Q: What chemical problem does this site pose?

A: The target, an archaeal MBL fold metallo-hydrolase, presents strands rich in leucine, isoleucine and valine, bordered by loops bearing glutamate and arginine. A binder must cover greasy side chains while satisfying polar backbone groups and nearby charges. Every structure here, and every gain, loss or tie, is a computational estimate rather than a measurement.

Q: The target sequence is: MEEELSLIVNLRGELIVVSGCSHRGVVNTVKYAMAVTGVPNVRAVIGGLHLMIFSEKRVARTIEELAKLEVKEFYIGHCTGEKAIKQFKSAFGEVVHRTKSGMVITL

The starting 79-residue minibinder is: GPGTVTVIFISNVDPRVRVELEDMRTGKVQTRRADIPGDRLPHPVTPEDEDEDNPVTLRIFVRDVKTGKTFFLELIKLN

In silico complex, binder last:
């Protein structure tokens, strides 16, 4: 199975967006989560962002959009791609966490 | 409720896929097919459930029911 599933967790008025390798793209997934819940505060994006296949310029655009949405933390891994992860860390710094299978994420 | 965690399924429509939500404190497992976008799986967490030494910990599995293979999305520890 490809990692196609995306989930929204609403925790005490903050959204946690858990994404597999979504074909929708992460920005659209976060916007949808905000729209369907009416919750404007995005605490974290977790999971693959499926960015490894995109150009550096497209990843930079994604990062700009996520910054406008004020996403507070990122827990990203294998579907994101090493180059894209480096761009995220350059843009967002310490709030970007690399994940691996079995990692416990405390929010 | 004051501690409800709601999982909302937003994109996957594949009848072979299950999402399992396990509360690691109790061992309670809820299983939902990931084939209806917008479907909701609430998991109440009350103030009485908060314990600094044993916080609420949820495990989310994505499982292919035909092959039995498991993809482990993330473990979320809620404080």
């Amino acid at each position: 199975m490809e990692e196609e599933l995306s989930l929204i967790v609403n925790l005490r008025g903050e959204l946690i967006v858990v994404s597999g390798c979504s074909h929708r793209g992460v920005v659209n997934t976060v916007k949808y989560a905000m729209a369907v819940t009416g919750v404007p505060n995005v605490r974290a994006v977790i999971g693959g962002l499926h960015l490894m296949i995109f150009s550096e310029k497209r990843v930079a655009r994604t990062i700009e959009e996520l910054a406008k949405l004020e996403v507070k933390e990122f827990y990203i891994g294998h579907c994101t791609g090493e180059k894209a992860i480096k761009q995220f860390k350059s843009a967002f710094g310490e709030v970007v966490h690399r994940t691996k299978s079995g990692m416990v994420i405390t929010l | 409720g004051p501690g409800t965690v709601t999982v909302i399924f937003i994109s996957n429509v594949d009848p072979r896929v299950r999402v399992e939500l396990e509360d690691m404190r109790t061992g309670k497992v809820q299983t939902r097919r990931a084939d209806i976008p917008g479907d909701r799986l609430p998991h109440p967490v009350t103030p009485e459930d908060e314990d600094e030494d044993n916080p609420v910990t949820l495990r989310i599995f994505v499982r292919d029911v035909k092959t039995g293979k498991t993809f482990f999305l993330e473990l979320i520890k809620l404080n």

Is a design with binder substitutions Val5Ile, Thr46Val and Lys77Tyr predicted to bind worse than this start?

A: Yes, worse. Position 5 in the first strand gains a carbon, loop position 46 loses a hydroxyl, and position 77 in the sixth strand trades charge for a ring. Neither design docks convincingly, so contacts cannot explain the decline. The start remains the current lead.

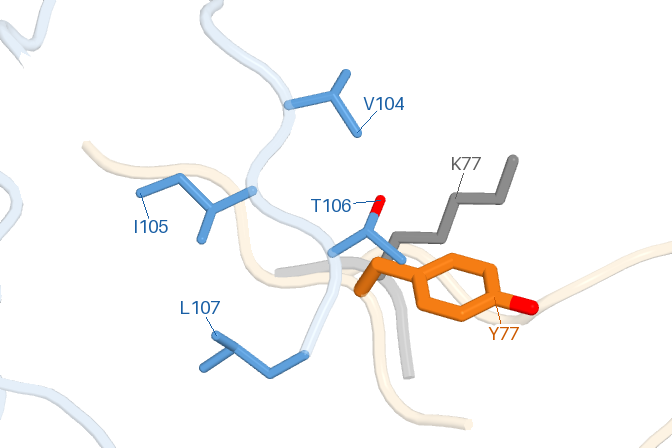
Lys77Tyr near target Val104, Ile105, Thr106 and Leu107, with the old side chain gray, the new one orange and target residues blue. These views use one predicted model apiece and draw its polar contacts as dashes; the text counts only contacts that most of the models share.

Q: Can Asn12Trp, Leu73Ser and Lys77Trp out-bind the current lead?

A: No, the design is predicted to fall short. It adds large rings in a loop and the sixth strand and removes a greasy strand side chain. There is still no reliable placement to interpret.

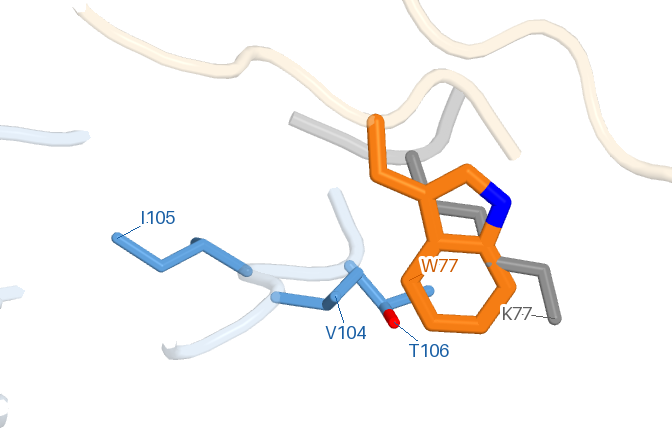
Lys77Trp beside target Val104, Ile105 and Thr106.

Q: Is Thr46Val with Glu50Phe going to bind worse?

A: No, better in the prediction, and it becomes the current lead. The binder now settles on the target. Both substitutions make loop positions less polar: Phe50 rests against target Leu11, while Val46 makes no lasting contact. A ring covering leucine is a plausible anchor, though the credit belongs to the pair.

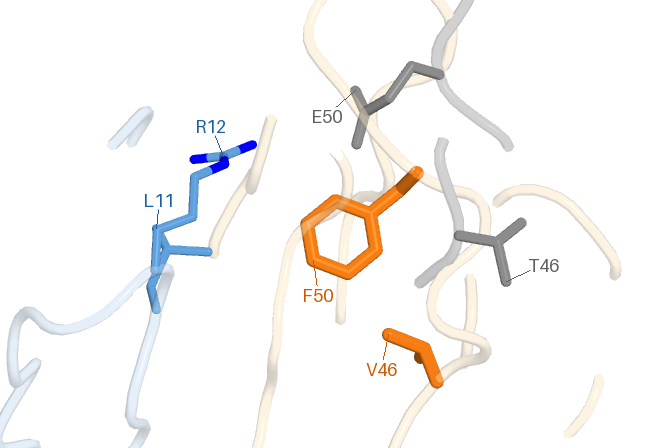
Glu50Phe and Thr46Val, shown with target Leu11 and Arg12.

Q: Phe9Thr with Asn79Glu: good idea or bad idea?

A: Neither. Predicted binding holds about steady, and the current lead stays. In the first strand, Phe9 lies against target Leu7, whereas the smaller, polar Thr9 meets target Glu3 and Glu4. At the binder's tail, Glu79 keeps a backbone hydrogen bond to target Arg12, touches Thr106 and pairs with the backbone of Leu107. These gains may offset the lost hydrophobic contact.

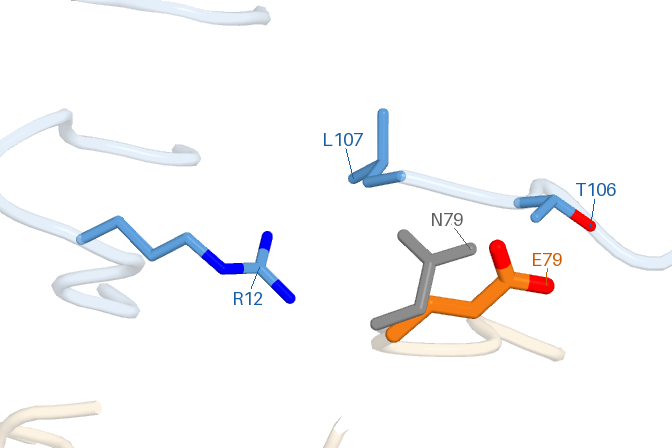
Asn79Glu among target Arg12, Thr106 and Leu107.

Q: Is Asn79Ser alone harmful or helpful?

A: Helpful, by the prediction, making this the current lead. The backbone of Asn79 hydrogen-bonds to target Arg12, while Ser79 only grazes target Arg12 and Leu107. A smaller terminal residue may fit more easily, but the contacts do not explain the gain.

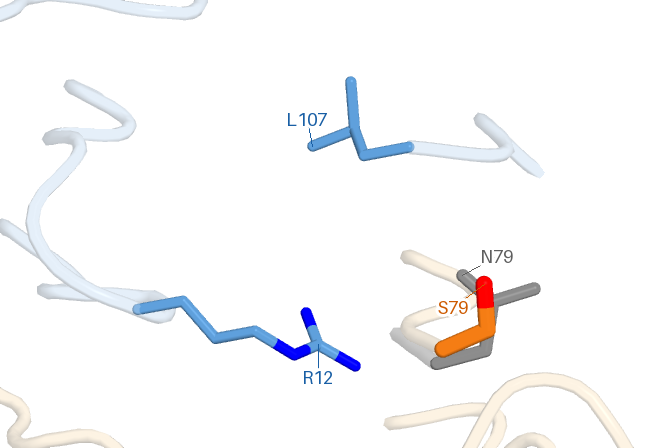
Asn79Ser with target Arg12 and Leu107.

Q: Is a design with Phe9Ile, Arg40Glu and Ile76Leu a worse binder than the current lead?

A: No, it is predicted to be better, and all three carry forward. Position 9, which faces target Leu5 in the preceding model, now meets Leu7. Leu76, in the sixth strand, moves from target Ile46 and Leu107 to Ile105. Loop position 40 reverses charge and loses a faint contact with target Val36. Binder Phe72 and Glu74 also gain target Ser6 and Val18, respectively, so the hydrophobic faces may mesh better.

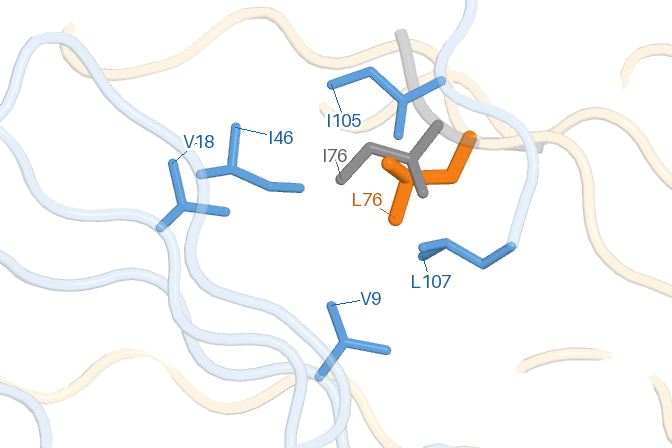
Ile76Leu amid target Val9, Val18, Ile46, Ile105 and Leu107.

Q: Can Gly3Pro, Phe72Tyr and Leu76Ile beat that design?

A: No, they fall far short in the prediction. Phe72, in the sixth strand, spans target Leu5, Ser6, Leu7, Val18, Ser19 and Gly20; Tyr72 keeps only Leu5 and Val18. Ile76 swaps target Ile105 for Leu107, and loop residue Pro3 meets target Leu11 where glycine skims Arg12. The added hydroxyl may suit this largely greasy patch poorly, but its effect is not isolated.

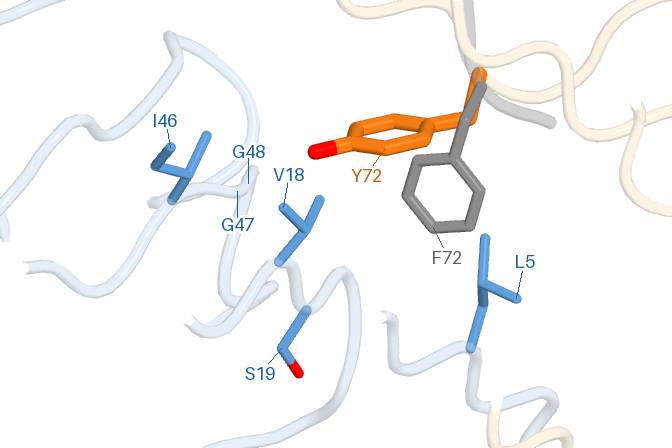
Phe72Tyr near target Leu5, Val18, Ser19, Ile46, Gly47 and Gly48, with the old binder overlaid on the new placement.

Q: Are Phe71Ala, Lys77Thr and Leu78Ile going to weaken binding?

A: Yes, greatly, according to the model. Ala71 gives up the contact its ring makes from the sixth strand to target Leu5. In the tail, Ile78 keeps target Leu11 but loses Leu107. Thr77 preserves the backbone hydrogen bonds to target Ile105 and Leu107, which suggests that lost hydrophobic cover matters more here.

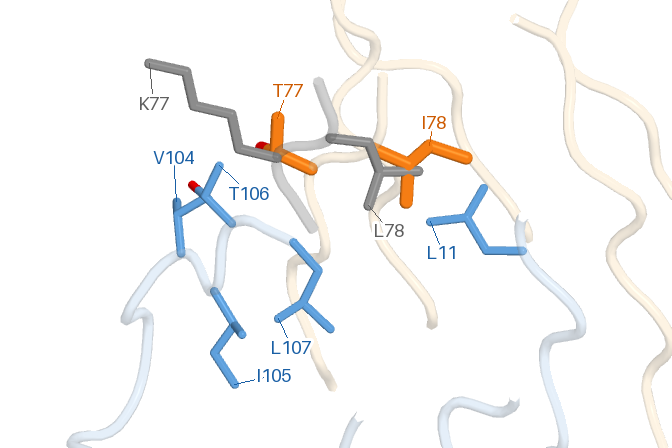
Lys77Thr and Leu78Ile alongside target Leu11, Val104, Ile105, Thr106 and Leu107.

Q: Glu52Pro: good or bad for binding?

A: Bad; predicted binding drops steeply. Neither residue at this loop position holds a contact with the target, yet binder Phe50 loses target Arg12, Phe71 loses Leu5 and Phe72 loses Ser6. Proline restricts the backbone and lacks an amide hydrogen, so it may reshape the loop and disturb the fit indirectly.

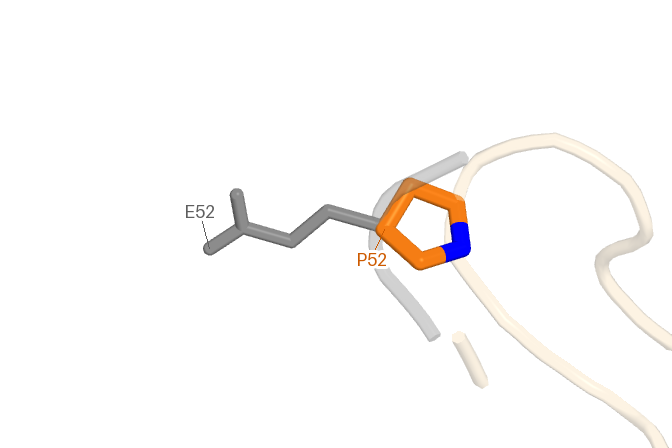
Glu52Pro, with no target residue close enough to draw.

Q: Are Phe50Asp, Phe72Pro and Lys77Tyr harmful or helpful to the complex?

A: Very harmful, as modelled, with no credible docking left. The design removes the ring lying on target Leu11 and Arg12 and the ring spanning the patch around target Leu7. Proline may also disrupt the sixth strand, where Lys77 normally pairs with the target's backbone. Any of these could contribute.

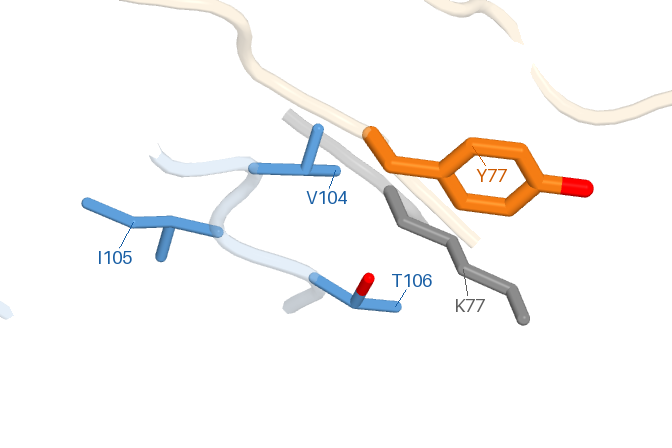
Lys77Tyr next to target Val104, Ile105 and Thr106.

Q: Is the Val5His and Thr6Trp design worse than the current lead?

A: Yes, it is predicted to be far worse. In the current lead's first strand, Val5 covers target Leu11 and Thr6 pairs with the backbone of target Asn10. Now His5 takes over that pairing, and Trp6 lies on target Leu7 and Val9. The strand appears to slip, forming new backbone bonds while binder Phe50, Phe71 and Phe72 each lose a contact.

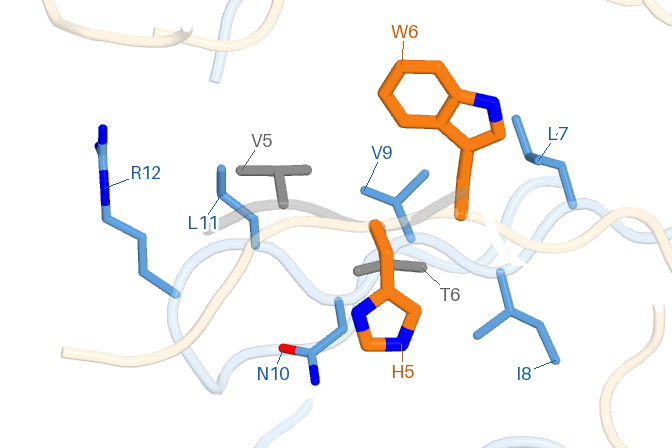
Val5His and Thr6Trp along the target stretch from Leu7 to Arg12.

Q: Can Phe71Gly, Glu74Ala and Leu75Glu improve on the current lead?

A: No, predicted binding is weaker. All three sit in the sixth strand. Gly71 loses target Leu5, Ala74 scarcely reaches Val18, and Glu75 keeps its backbone bond to Ile105 but places a charge against Val104. The binder shifts, and thinner hydrophobic cover is a plausible cause of the loss.

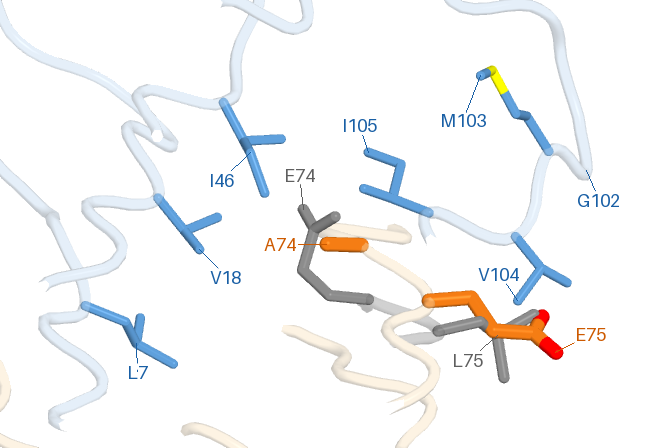
Leu75Glu and Glu74Ala with target Leu7, Val18, Ile46, Met103, Val104 and Ile105.

Q: Is a design with Thr6Asp, Phe71Gln and Leu76Ile going to bind worse?

A: Yes, much worse in the model. Asp6 retains the backbone pairing with target Asn10, although aspartate generally suits strands less well than threonine. Polar Gln71 only brushes target Leu5, and Ile76 trades target Ile105 for Ile46 and Leu107. Losing the ring at 71 again accompanies a decline, though always alongside other substitutions.

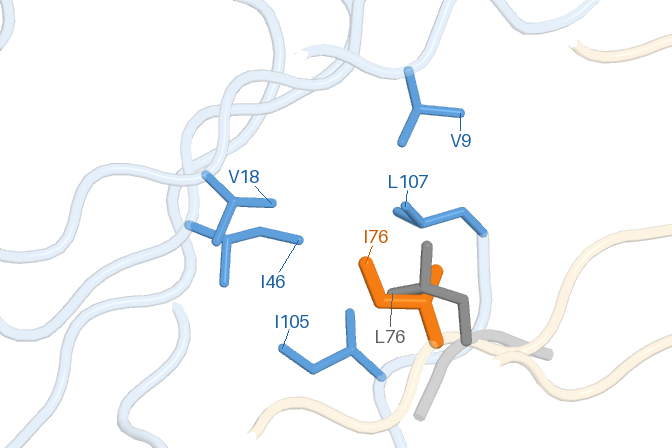
Leu76Ile surrounded by target Val9, Val18, Ile46, Ile105 and Leu107.

Q: Ser11Lys: good idea or bad?

A: Bad, with a large predicted drop. Ser11, in the first strand, hydrogen-bonds to the backbone of target Glu4, while Lys11 hardly reaches Glu4 or Leu5. Binder Phe71 and Phe72 both leave target Leu5, and binder Asp14 approaches the like charge of target Glu3. A short hydroxyl apparently serves better here than a long positive side chain, despite the acidic neighbours.

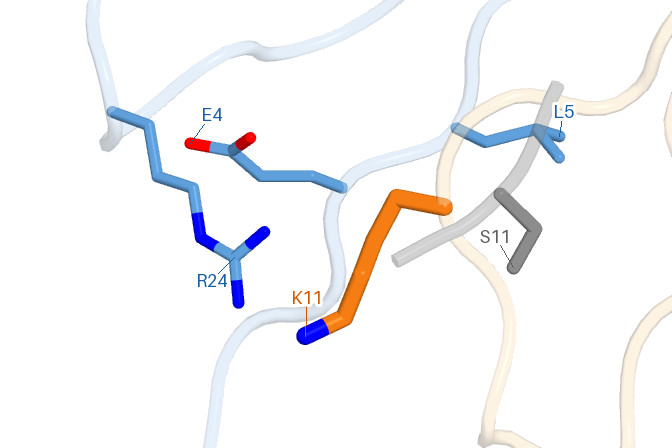
Ser11Lys near target Glu4, Leu5 and Arg24.

Q: Is Leu76Arg with Leu78Gln harmful or helpful?

A: Strongly harmful in the prediction, which no longer places the binder reliably. Leu76 covers target Ile105, and Leu78 covers target Leu11 and Leu107. Making both polar at once may leave too little to hold this end of the interface, but their separate effects are unknown.

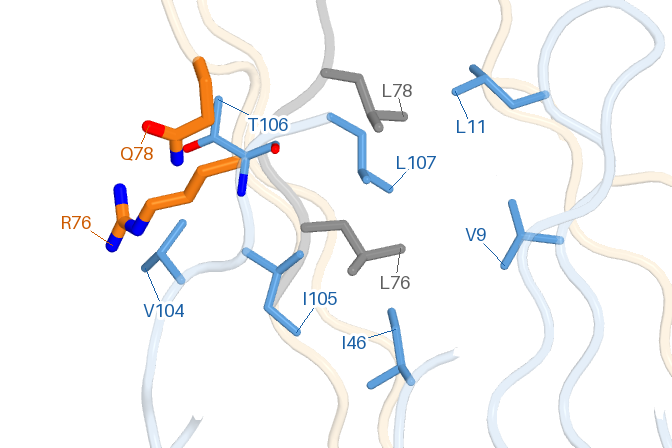
Leu76Arg and Leu78Gln, overlaid on the earlier design's placement, near target Val9, Leu11, Ile46, Ile105 and Leu107.

Q: Is Phe72Trp alone worse than the current lead?

A: Yes, it is predicted to bind worse. Trp72 keeps target Leu5, Val18 and Gly20 but loses Ser6, Leu7 and Ser19, and binder Phe71 comes off Leu5. As with tyrosine, the larger ring reaches less of the patch, suggesting that phenylalanine fits this arrangement more closely.

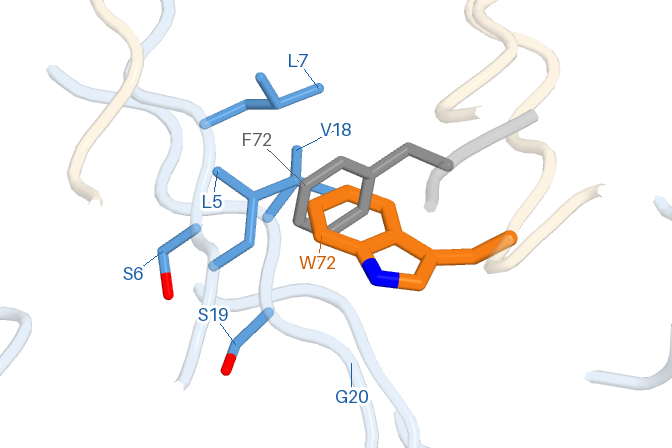
Phe72Trp against target Leu5, Ser6, Leu7, Val18, Ser19 and Gly20.

Q: Can Ile9Phe, Glu40Asp and Leu76Arg out-bind the current lead?

A: Yes, by a wide predicted margin, and this becomes the current lead. Phe9 keeps the contact with target Leu7. Asp40 forms a salt bridge with target Arg24, where Glu40 has no stable partner. Arg76 lies along target Val104 and Thr106 and takes over the backbone bonds to Ile105 and Leu107 from binder Lys77.

The sixth strand thus appears to slide by one residue, so position 76 no longer covers target Ile105, which may make room for a charge. Binder Phe50 loses target Arg12, and Phe71 and Phe72 leave Leu5, so those contacts are not essential. Unlike the earlier Arg76 design, this one retains Leu78, but no single substitution can claim the gain.

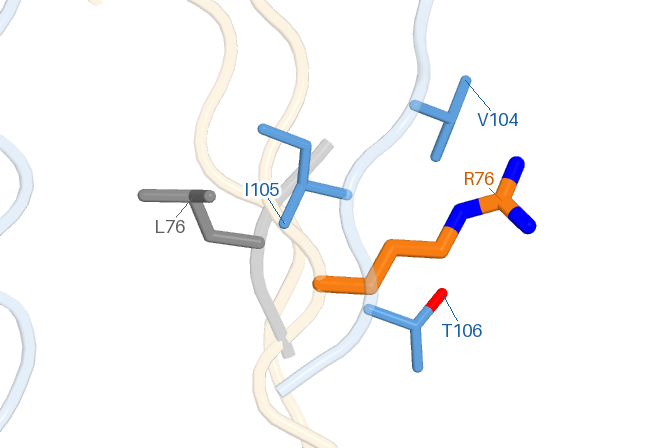
Leu76Arg by target Val104, Ile105 and Thr106, with the old binder overlaid on the new placement.

Q: Which design is best overall?

A: That last one, with a confident modelled interface and far better predicted binding than the start. It carries Arg40Asp, Thr46Val, Glu50Phe, Ile76Arg and Asn79Ser, with Phe9 restored.

Its sequence is: GPGTVTVIFISNVDPRVRVELEDMRTGKVQTRRADIPGDDLPHPVVPEDFDEDNPVTLRIFVRDVKTGKTFFLELRKLS

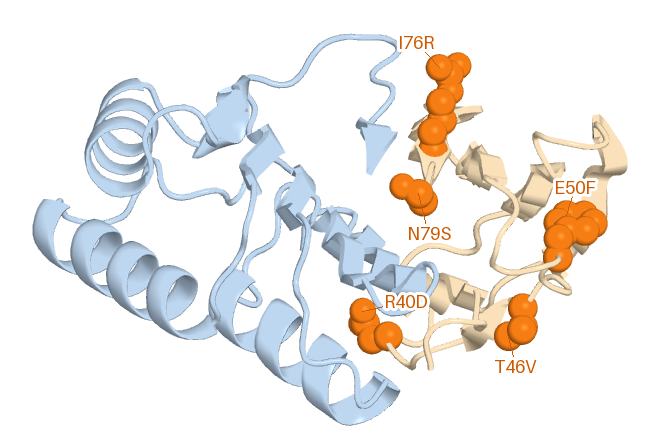
The final complex, with the target pale blue, the binder pale orange and side chains that differ from the start as orange spheres.

Q: What does this target want from a binder?

A: The predictions favor backbone pairing along two target strands. Binder Thr4, Thr6, Ile8, Ile10 and Asn12 pair with the target stretch from Arg12 back to Glu4, while Glu74, Arg76 and Leu78 pair with target Ile105 and Leu107.

They also favor hydrophobic side chains over the greasy face: binder Val5 on target Leu11, Phe9 and Ile60 on Leu7, Val62 on Leu5, Phe71 on Leu7 and Val18, Leu73 on Ile46, and Leu75 on Ile16 and Ile105. Around it, opposite charges meet: binder Asp40 with target Arg24, Asp49 with Arg12, and Lys77 with Glu14. Small serines are preferred at binder positions 11 and 79.

The substitutions to avoid, judging from the earlier arrangement, are proline at 52, lysine at 11 and tryptophan at 72. With less certainty, since they come in combinations, the predictions also disfavor stripping the ring from 71, crowding 5 and 6, and making 76 and 78 polar together.